The starting design is a 75-residue, three-helix minibinder that lays its second and third helices across strands of its target, the ligase-associated DNA damage response endonuclease PdeM.

Target: MIERIEIKGQNFSLHPSGVMFWEEKQMLLISDVHLGKISHFRKYGSAVPQNAIAQNFERLSEVVDYFQPSRICFLGDLFHSSLNLEWDLFENWMQDISAQVMLVIGNHDIISELKYEALRIRIFPELIIDDFLLTHHPEEREEHYNICGHLHPGYKLNGVGRQQLKLRCFYKSDVQMILPAFGEFTGNYWIRPNVGDRVYAITKKEVILVY

Starting design: EDEDEDEDEDEARLERIWREGTPAVFEELRRLAEAGDERGFVRLYAAFLQAVGAFLPEEMRARFQERFQEDLGAQ

Folding the sequences together gives this model.
Amino acid sequence: MIERIEIKGQNFSLHPSGVMFWEEKQMLLISDVHLGKISHFRKYGSAVPQNAIAQNFERLSEVVDYFQPSRICFLGDLFHSSLNLEWDLFENWMQDISAQVMLVIGNHDIISELKYEALRIRIFPELIIDDFLLTHHPEEREEHYNICGHLHPGYKLNGVGRQQLKLRCFYKSDVQMILPAFGEFTGNYWIRPNVGDRVYAITKKEVILVY
Amino acid sequence: EDEDEDEDEDEARLERIWREGTPAVFEELRRLAEAGDERGFVRLYAAFLQAVGAFLPEEMRARFQERFQEDLGAQ
């Protein structure tokens, strides 16, 4: 189940996959995909499922098919490491994408801009669209509401007997919306929200307001 | 003042909910956790807190949620 919210008079859909859809702009916002991270873990002997790489692209295709966006904006950390098997798979994936694709990068992205441009991906240090500032890192700016990633927000709910439920989340405040990491096998930053903040936790198939 | 009376009514309502409503919610949350029903647990948790918080100031809602989380963890 998708959660719908309003920010600065604009309508956004929060999807259980961790993506956010901006209705007025027909723009799909996706943060921290981390392509290449699974190959990295396997190289160092981690127990990662064999089909995990294919699942990331299946998840990407599913949300693109669901929202039918005219634009896709990646909010940084699209790739974890330099060129790898996932790059070749990403090239093939892009051949089926009709949306305009943009990447907002931080100072730490390591793949050449020329490689992205060859795939018809426009690269920006930040994007300002109407009242919104799109960045990789959280960045407060007086005249714009920030939409960003990087933090990999998660939220802990106390269960019975000192058990904790640990959930990825969208973290919203008066000045910014921080998306969860899209990529699997990422660590989370466990947020401690302030009064007035909102936390939208992700369960298997639902986005639920829990704070 | 009128604001003081509104706060007293909110405090009284909150304590009534805590005393009379919360125990039944704790029992159902325990049952869902023991059954491994993560989705049902989060849904009930959120629904209860939204219902309690609908007419409370943000500070009181946050204080109630903090207390709720602490007591649930002590179960």

Binder F41, V42 and Y45 cover a hydrophobic patch formed by target L157, L165, L167 and I208, flanked by salt bridges to target E206 and R198. All structures and outcomes here are computed, not measured, and real binding may differ.

## Positions 27 and 69

The first variant has E to R at position 27, which has no steady target contact, and Q to T at position 69, where the helix 3 glutamine touches target L157 and hydrogen-bonds with N158. The predicted effect is to leave binding as it is, and neither is kept. T69 simply rests against N158, suggesting that the hydrogen bonds are dispensable.

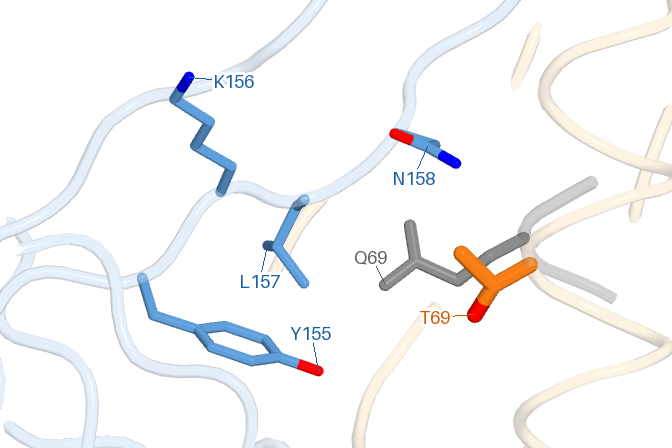
Q to T at position 69, old side chain gray and new orange, with target L157 and N158 in blue. Dashes in these pictures mark polar contacts in a single prediction; the text counts only contacts that most of the models share.

## Positions 17, 42, 45 and 69

I to A at position 17, off the interface, joins V to I at position 42, Y to F at position 45 and Q to N at position 69, whose original residues all touch target L157. This variant is predicted to bind far less tightly than the start. The model cannot place it reliably; even conservative changes may together spoil the fit.

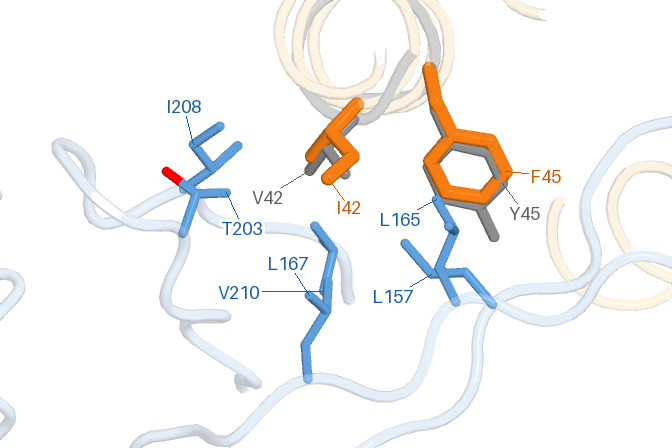
V to I at position 42 and Y to F at position 45, with target L157, L167 and I208.

## Position 69

Q to F at position 69 puts a ring in place of the amide beside target L157 and N158. With this mutation, the binder is expected to bind worse. Its placement is uncertain, but since threonine is tolerated, bulk is a plausible cause.

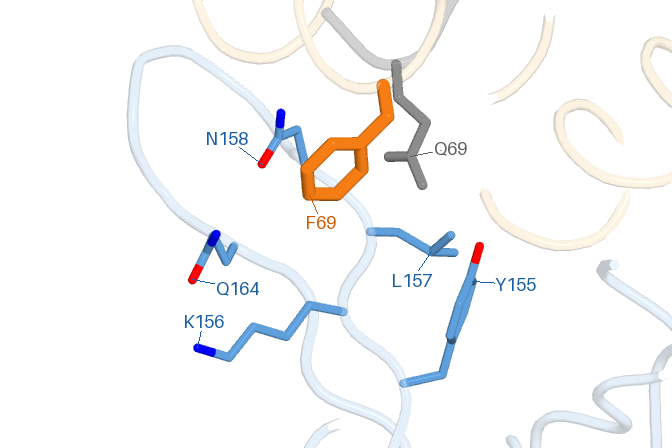
Q to F at position 69, with target Y155, L157 and N158.

## Positions 42 and 70

V to W at position 42 enlarges a residue nestled among target L157, L167, T203 and I208, while E to Y at position 70 replaces one that grazes target N158. The modelled complex is far looser than the starting one. No dependable structure emerges; crowding by tryptophan is a reasonable but untested explanation.

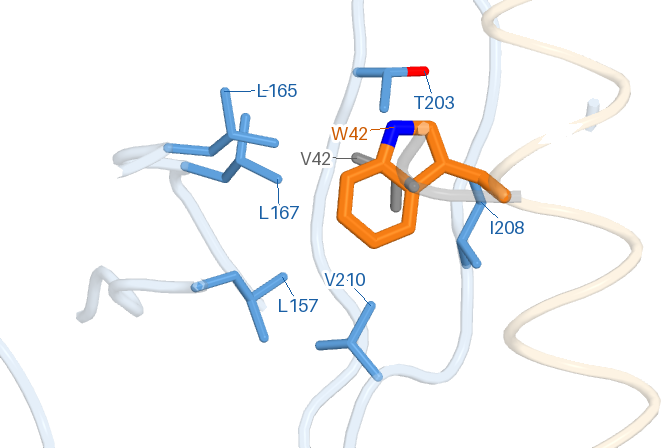
V to W at position 42, with target L157, L167, T203 and I208.

## Position 70

E to S at position 70 removes a charge at the fringe of target N158. Predicted affinity roughly matches that of the start, which is retained. Serine's contact is equally faint, so this side chain probably contributes little.

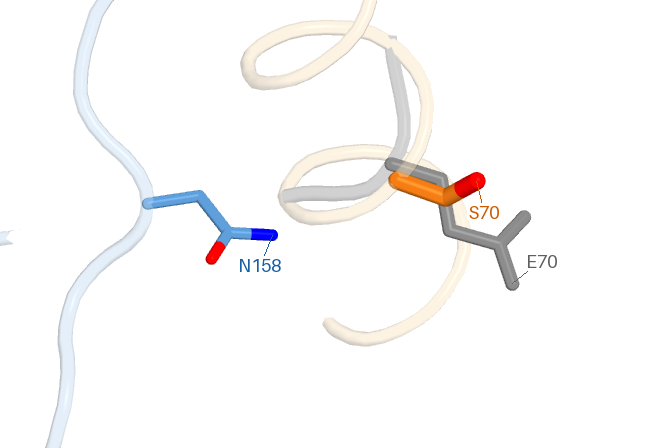
E to S at position 70, with target N158.

## Positions 58, 61, 69 and 72

E to T at position 58 and R to Q at position 61 remove, respectively, a salt bridge and a like charge beside target R198. Q to V at position 69 and L to V at position 72 alter neighbors of target N158. Together, they greatly loosen modelled binding. There is no reliable structure to inspect, but three β-branched residues could destabilize helix 3.

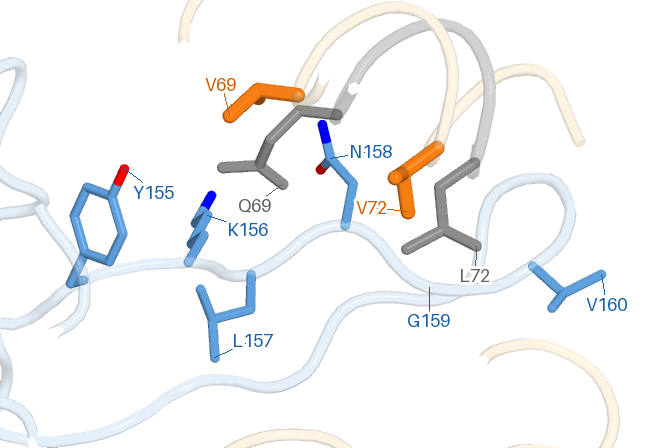
Q to V at position 69 and L to V at position 72, with target L157 through V160.

## Positions 58 and 59

E to R at position 58 reverses the charge paired with target R198, and E to D at position 59 shortens a residue brushing target V195. Their predicted effect is to weaken binding. D59 still brushes V195, while R58 lies against target G196. The lost salt bridge is the likeliest cost.

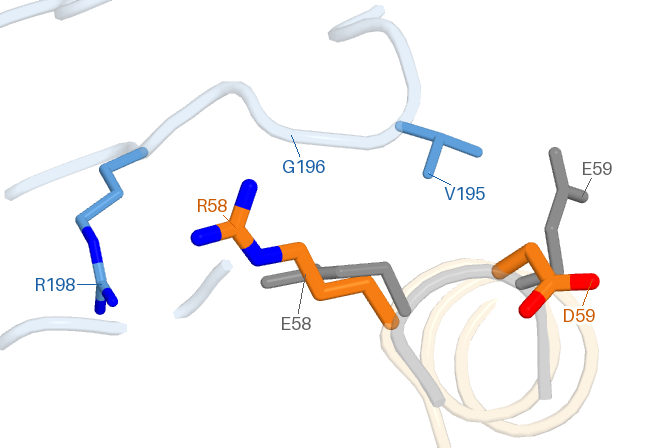
E to R at position 58 and E to D at position 59, with target V195, G196 and R198.

## Positions 59, 62, 72 and 75

E to G at position 59 and A to E at position 62 alter light contacts with target V195; L to K at position 72 and Q to Y at position 75 alter others with target V160. This variant is predicted to bind less tightly than the start. E62 presses on target V195 and Y211, but K72 and Y75 make no lasting contact, which perhaps outweighs that gain.

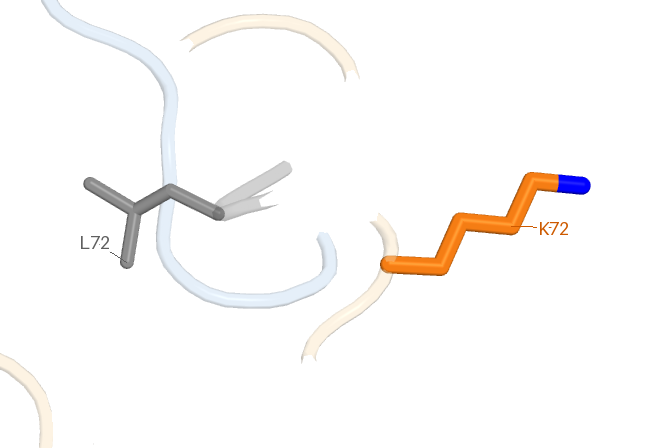
L to K at position 72, with the old binder overlaid on the new pose and no target residue near enough to draw.

## Position 46

A to G at position 46 removes a helix 2 methyl group that skims target I208, L209 and V210. With this mutation, the binder is expected to bind better, and it becomes the best design so far. G46 makes little contact itself, but binder Y45 now reaches V210, suggesting that the helix settles more snugly.

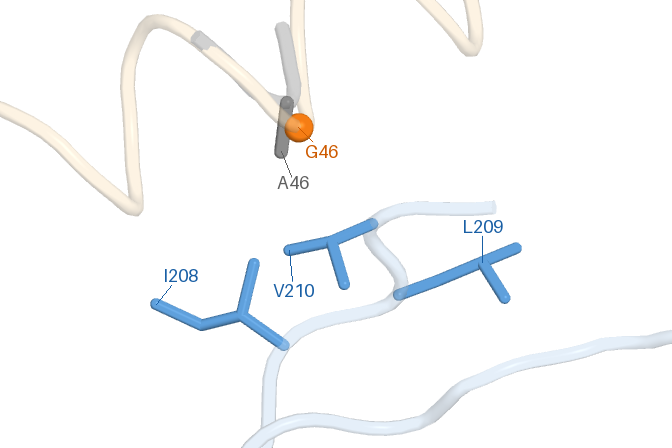
A to G at position 46, with target I208, L209 and V210.

## Positions 39 and 61

R to H at position 39 replaces a salt-bridge partner of target E206, and R to K at position 61 keeps a positive charge near target R198. The complex is predicted to be tighter than with the best design so far, and both mutations carry forward. H39 hydrogen-bonds to target T203 and E206, while K61 still faces a like charge. Histidine's polar fit may explain the gain, though it is not tested alone.

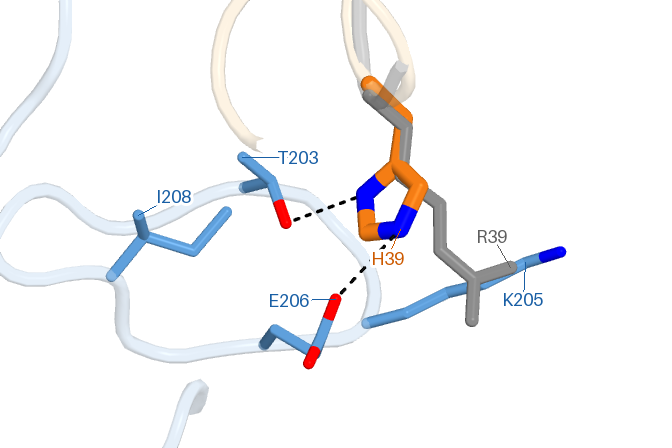
R to H at position 39, with target T203 and E206.

## Positions 65 and 69

Q to L at position 65 removes an amide bonded to target Y155 and the V210 backbone; Q to E at position 69 adds charge beside target L157 and N158. Computed affinity decreases, and both are dropped. L65 keeps only its contact with target Y211, and E69 trades its partners for a hydrogen bond to Y155. Either change could be responsible.

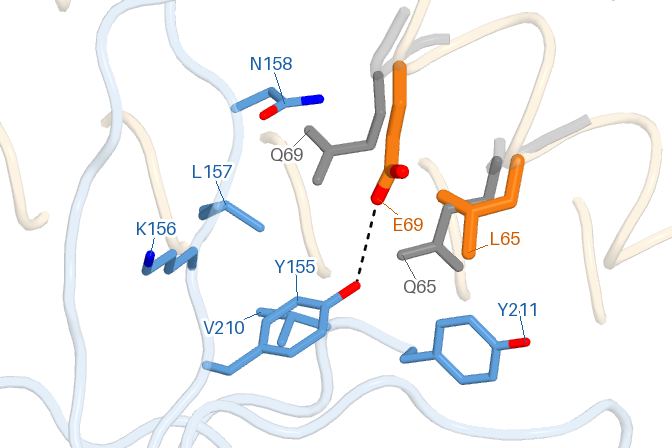
Q to L at position 65 and Q to E at position 69, with target Y155, N158 and Y211.

## Positions 39, 50, 65 and 73

This variant combines H to E at position 39, Q to R at position 50, Q to V at position 65 and G to L at position 73, replacing neighbors of target E206, L209, Y211 and N158, respectively. Built into the best design so far, they loosen predicted binding and are discarded. R50 gains a salt bridge to target E3, but E39 sits near the like-charged E206, and binder V42 and Q69 leave target L157. Repulsion and lost packing may both contribute.

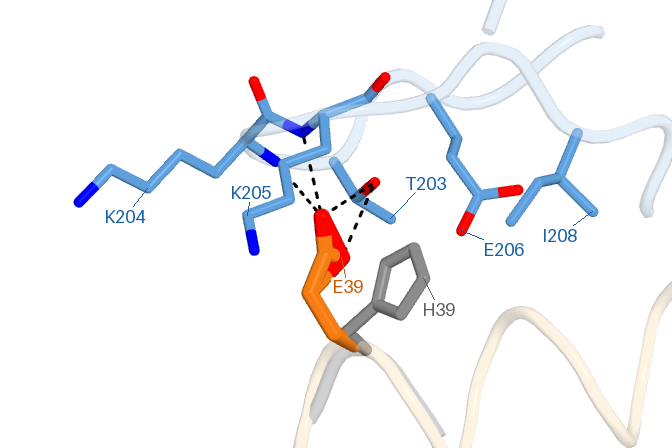
H to E at position 39, with target T203 through E206.

## Positions 10, 49, 71 and 73

D to L at position 10 and D to E at position 71 change residues without steady target contact. L to M at position 49 and G to A at position 73 change ones that graze target V210 and the N158 region, respectively. The predicted effect is to strengthen binding, and all four are kept. Of these, only A73 contacts the target, at N158, while binder Q75 now meets target V160. Alanine may steady the end of helix 3, but its share is unknown.

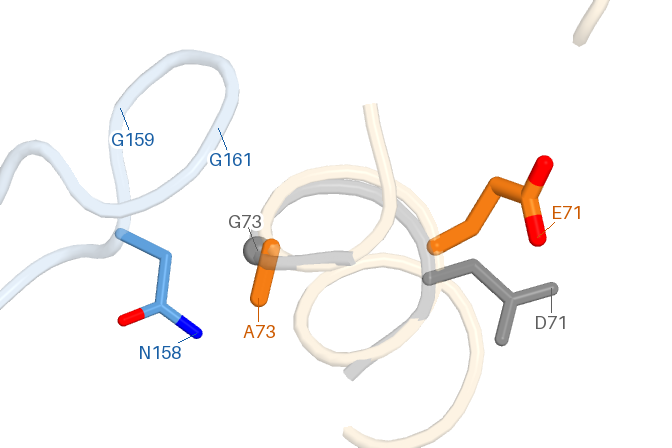
G to A at position 73 and D to E at position 71, with target N158, G159 and G161.

## Position 59

E to R at position 59 reverses a charge at the edge of target V195. The variant is expected to bind about as tightly as the best design so far, and is not adopted. Arginine stays just as peripheral, which probably explains the indifference.

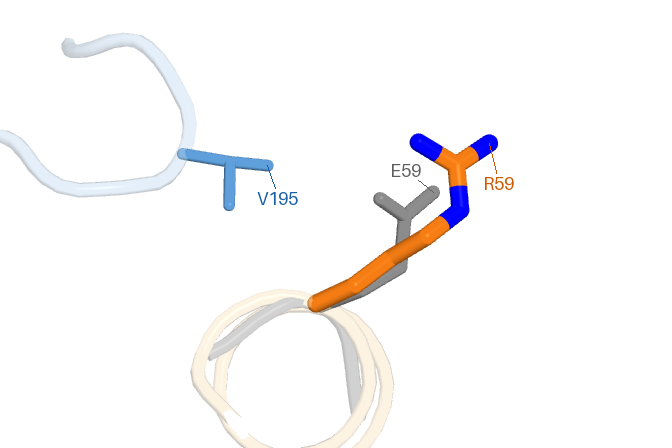
E to R at position 59, with target V195.

## Positions 39 and 50

H to K at position 39 replaces the ring against target T203 and E206; Q to V at position 50 changes a slight contact with target L209. With these mutations, the binder is expected to bind worse, so neither stays. V50 packs against L209, but K39 loses the T203 contact and the hydrogen bond to E206, suggesting that charge cannot substitute for fit.

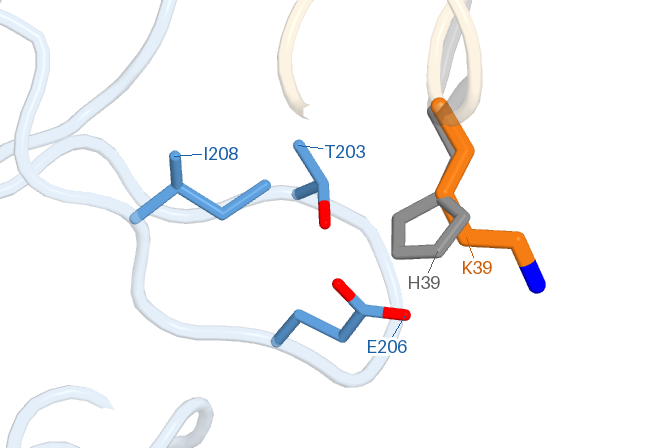
H to K at position 39, with target T203, E206 and I208.

## Positions 59 and 65

E to A at position 59 trims a residue near target V195, and Q to V at position 65 removes a hydrogen bond to the target V210 backbone. The modelled complex is about as tight as before, and the best design so far stands. V65 still touches target Y211, and a hydrogen bond from binder Q50 to the target L209 backbone may compensate.

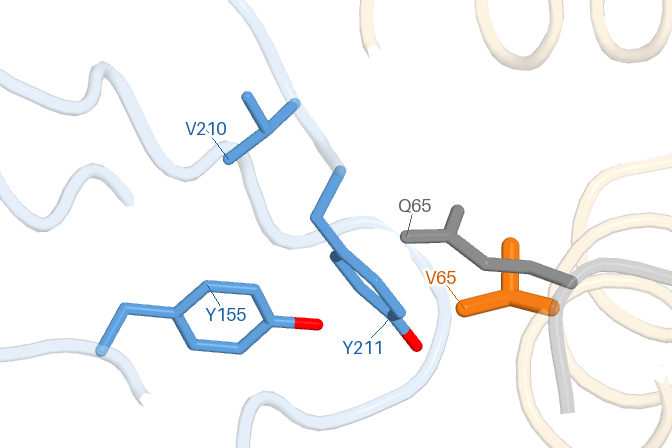
Q to V at position 65, with target Y155, V210 and Y211.

## The resulting design

The best design overall carries L10, H39, G46, M49, K61, E71 and A73, and is predicted to bind far better than the start.

Final design: EDEDEDEDELEARLERIWREGTPAVFEELRRLAEAGDEHGFVRLYGAFMQAVGAFLPEEMKARFQERFQEELAAQ

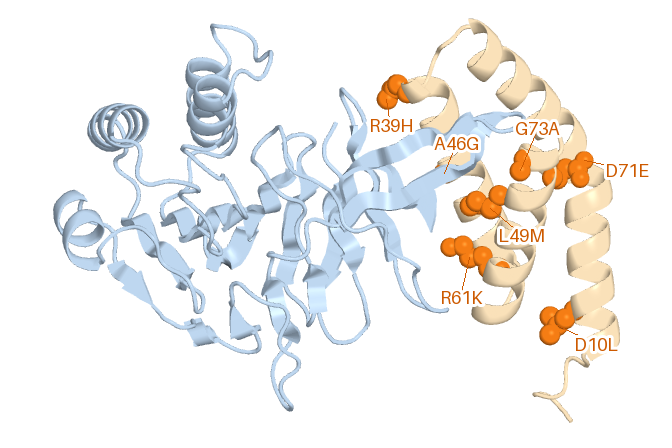
The final complex, target pale blue and binder pale orange, with side chains that differ from the start as orange spheres.

The predictions favor a hydrophobic center of binder F41, V42 and Y45, with glycine at position 46 beside the target strand. Around it, they favor histidine at position 39 against target T203 and E206, and retain salt bridges from binder R43 to target E206 and from binder E58 to target R198. Binder Q69, L72 and A73 gather around target N158. Threonine at position 69 and valine at position 65 appear tolerable, and positions 59 and 70 allow some freedom.

They disfavor phenylalanine at position 69. Less certainly, since these mutations come in groups, they argue against larger residues at position 42, glutamate or lysine at position 39, and losing the acid at position 58 or the leucine at position 72.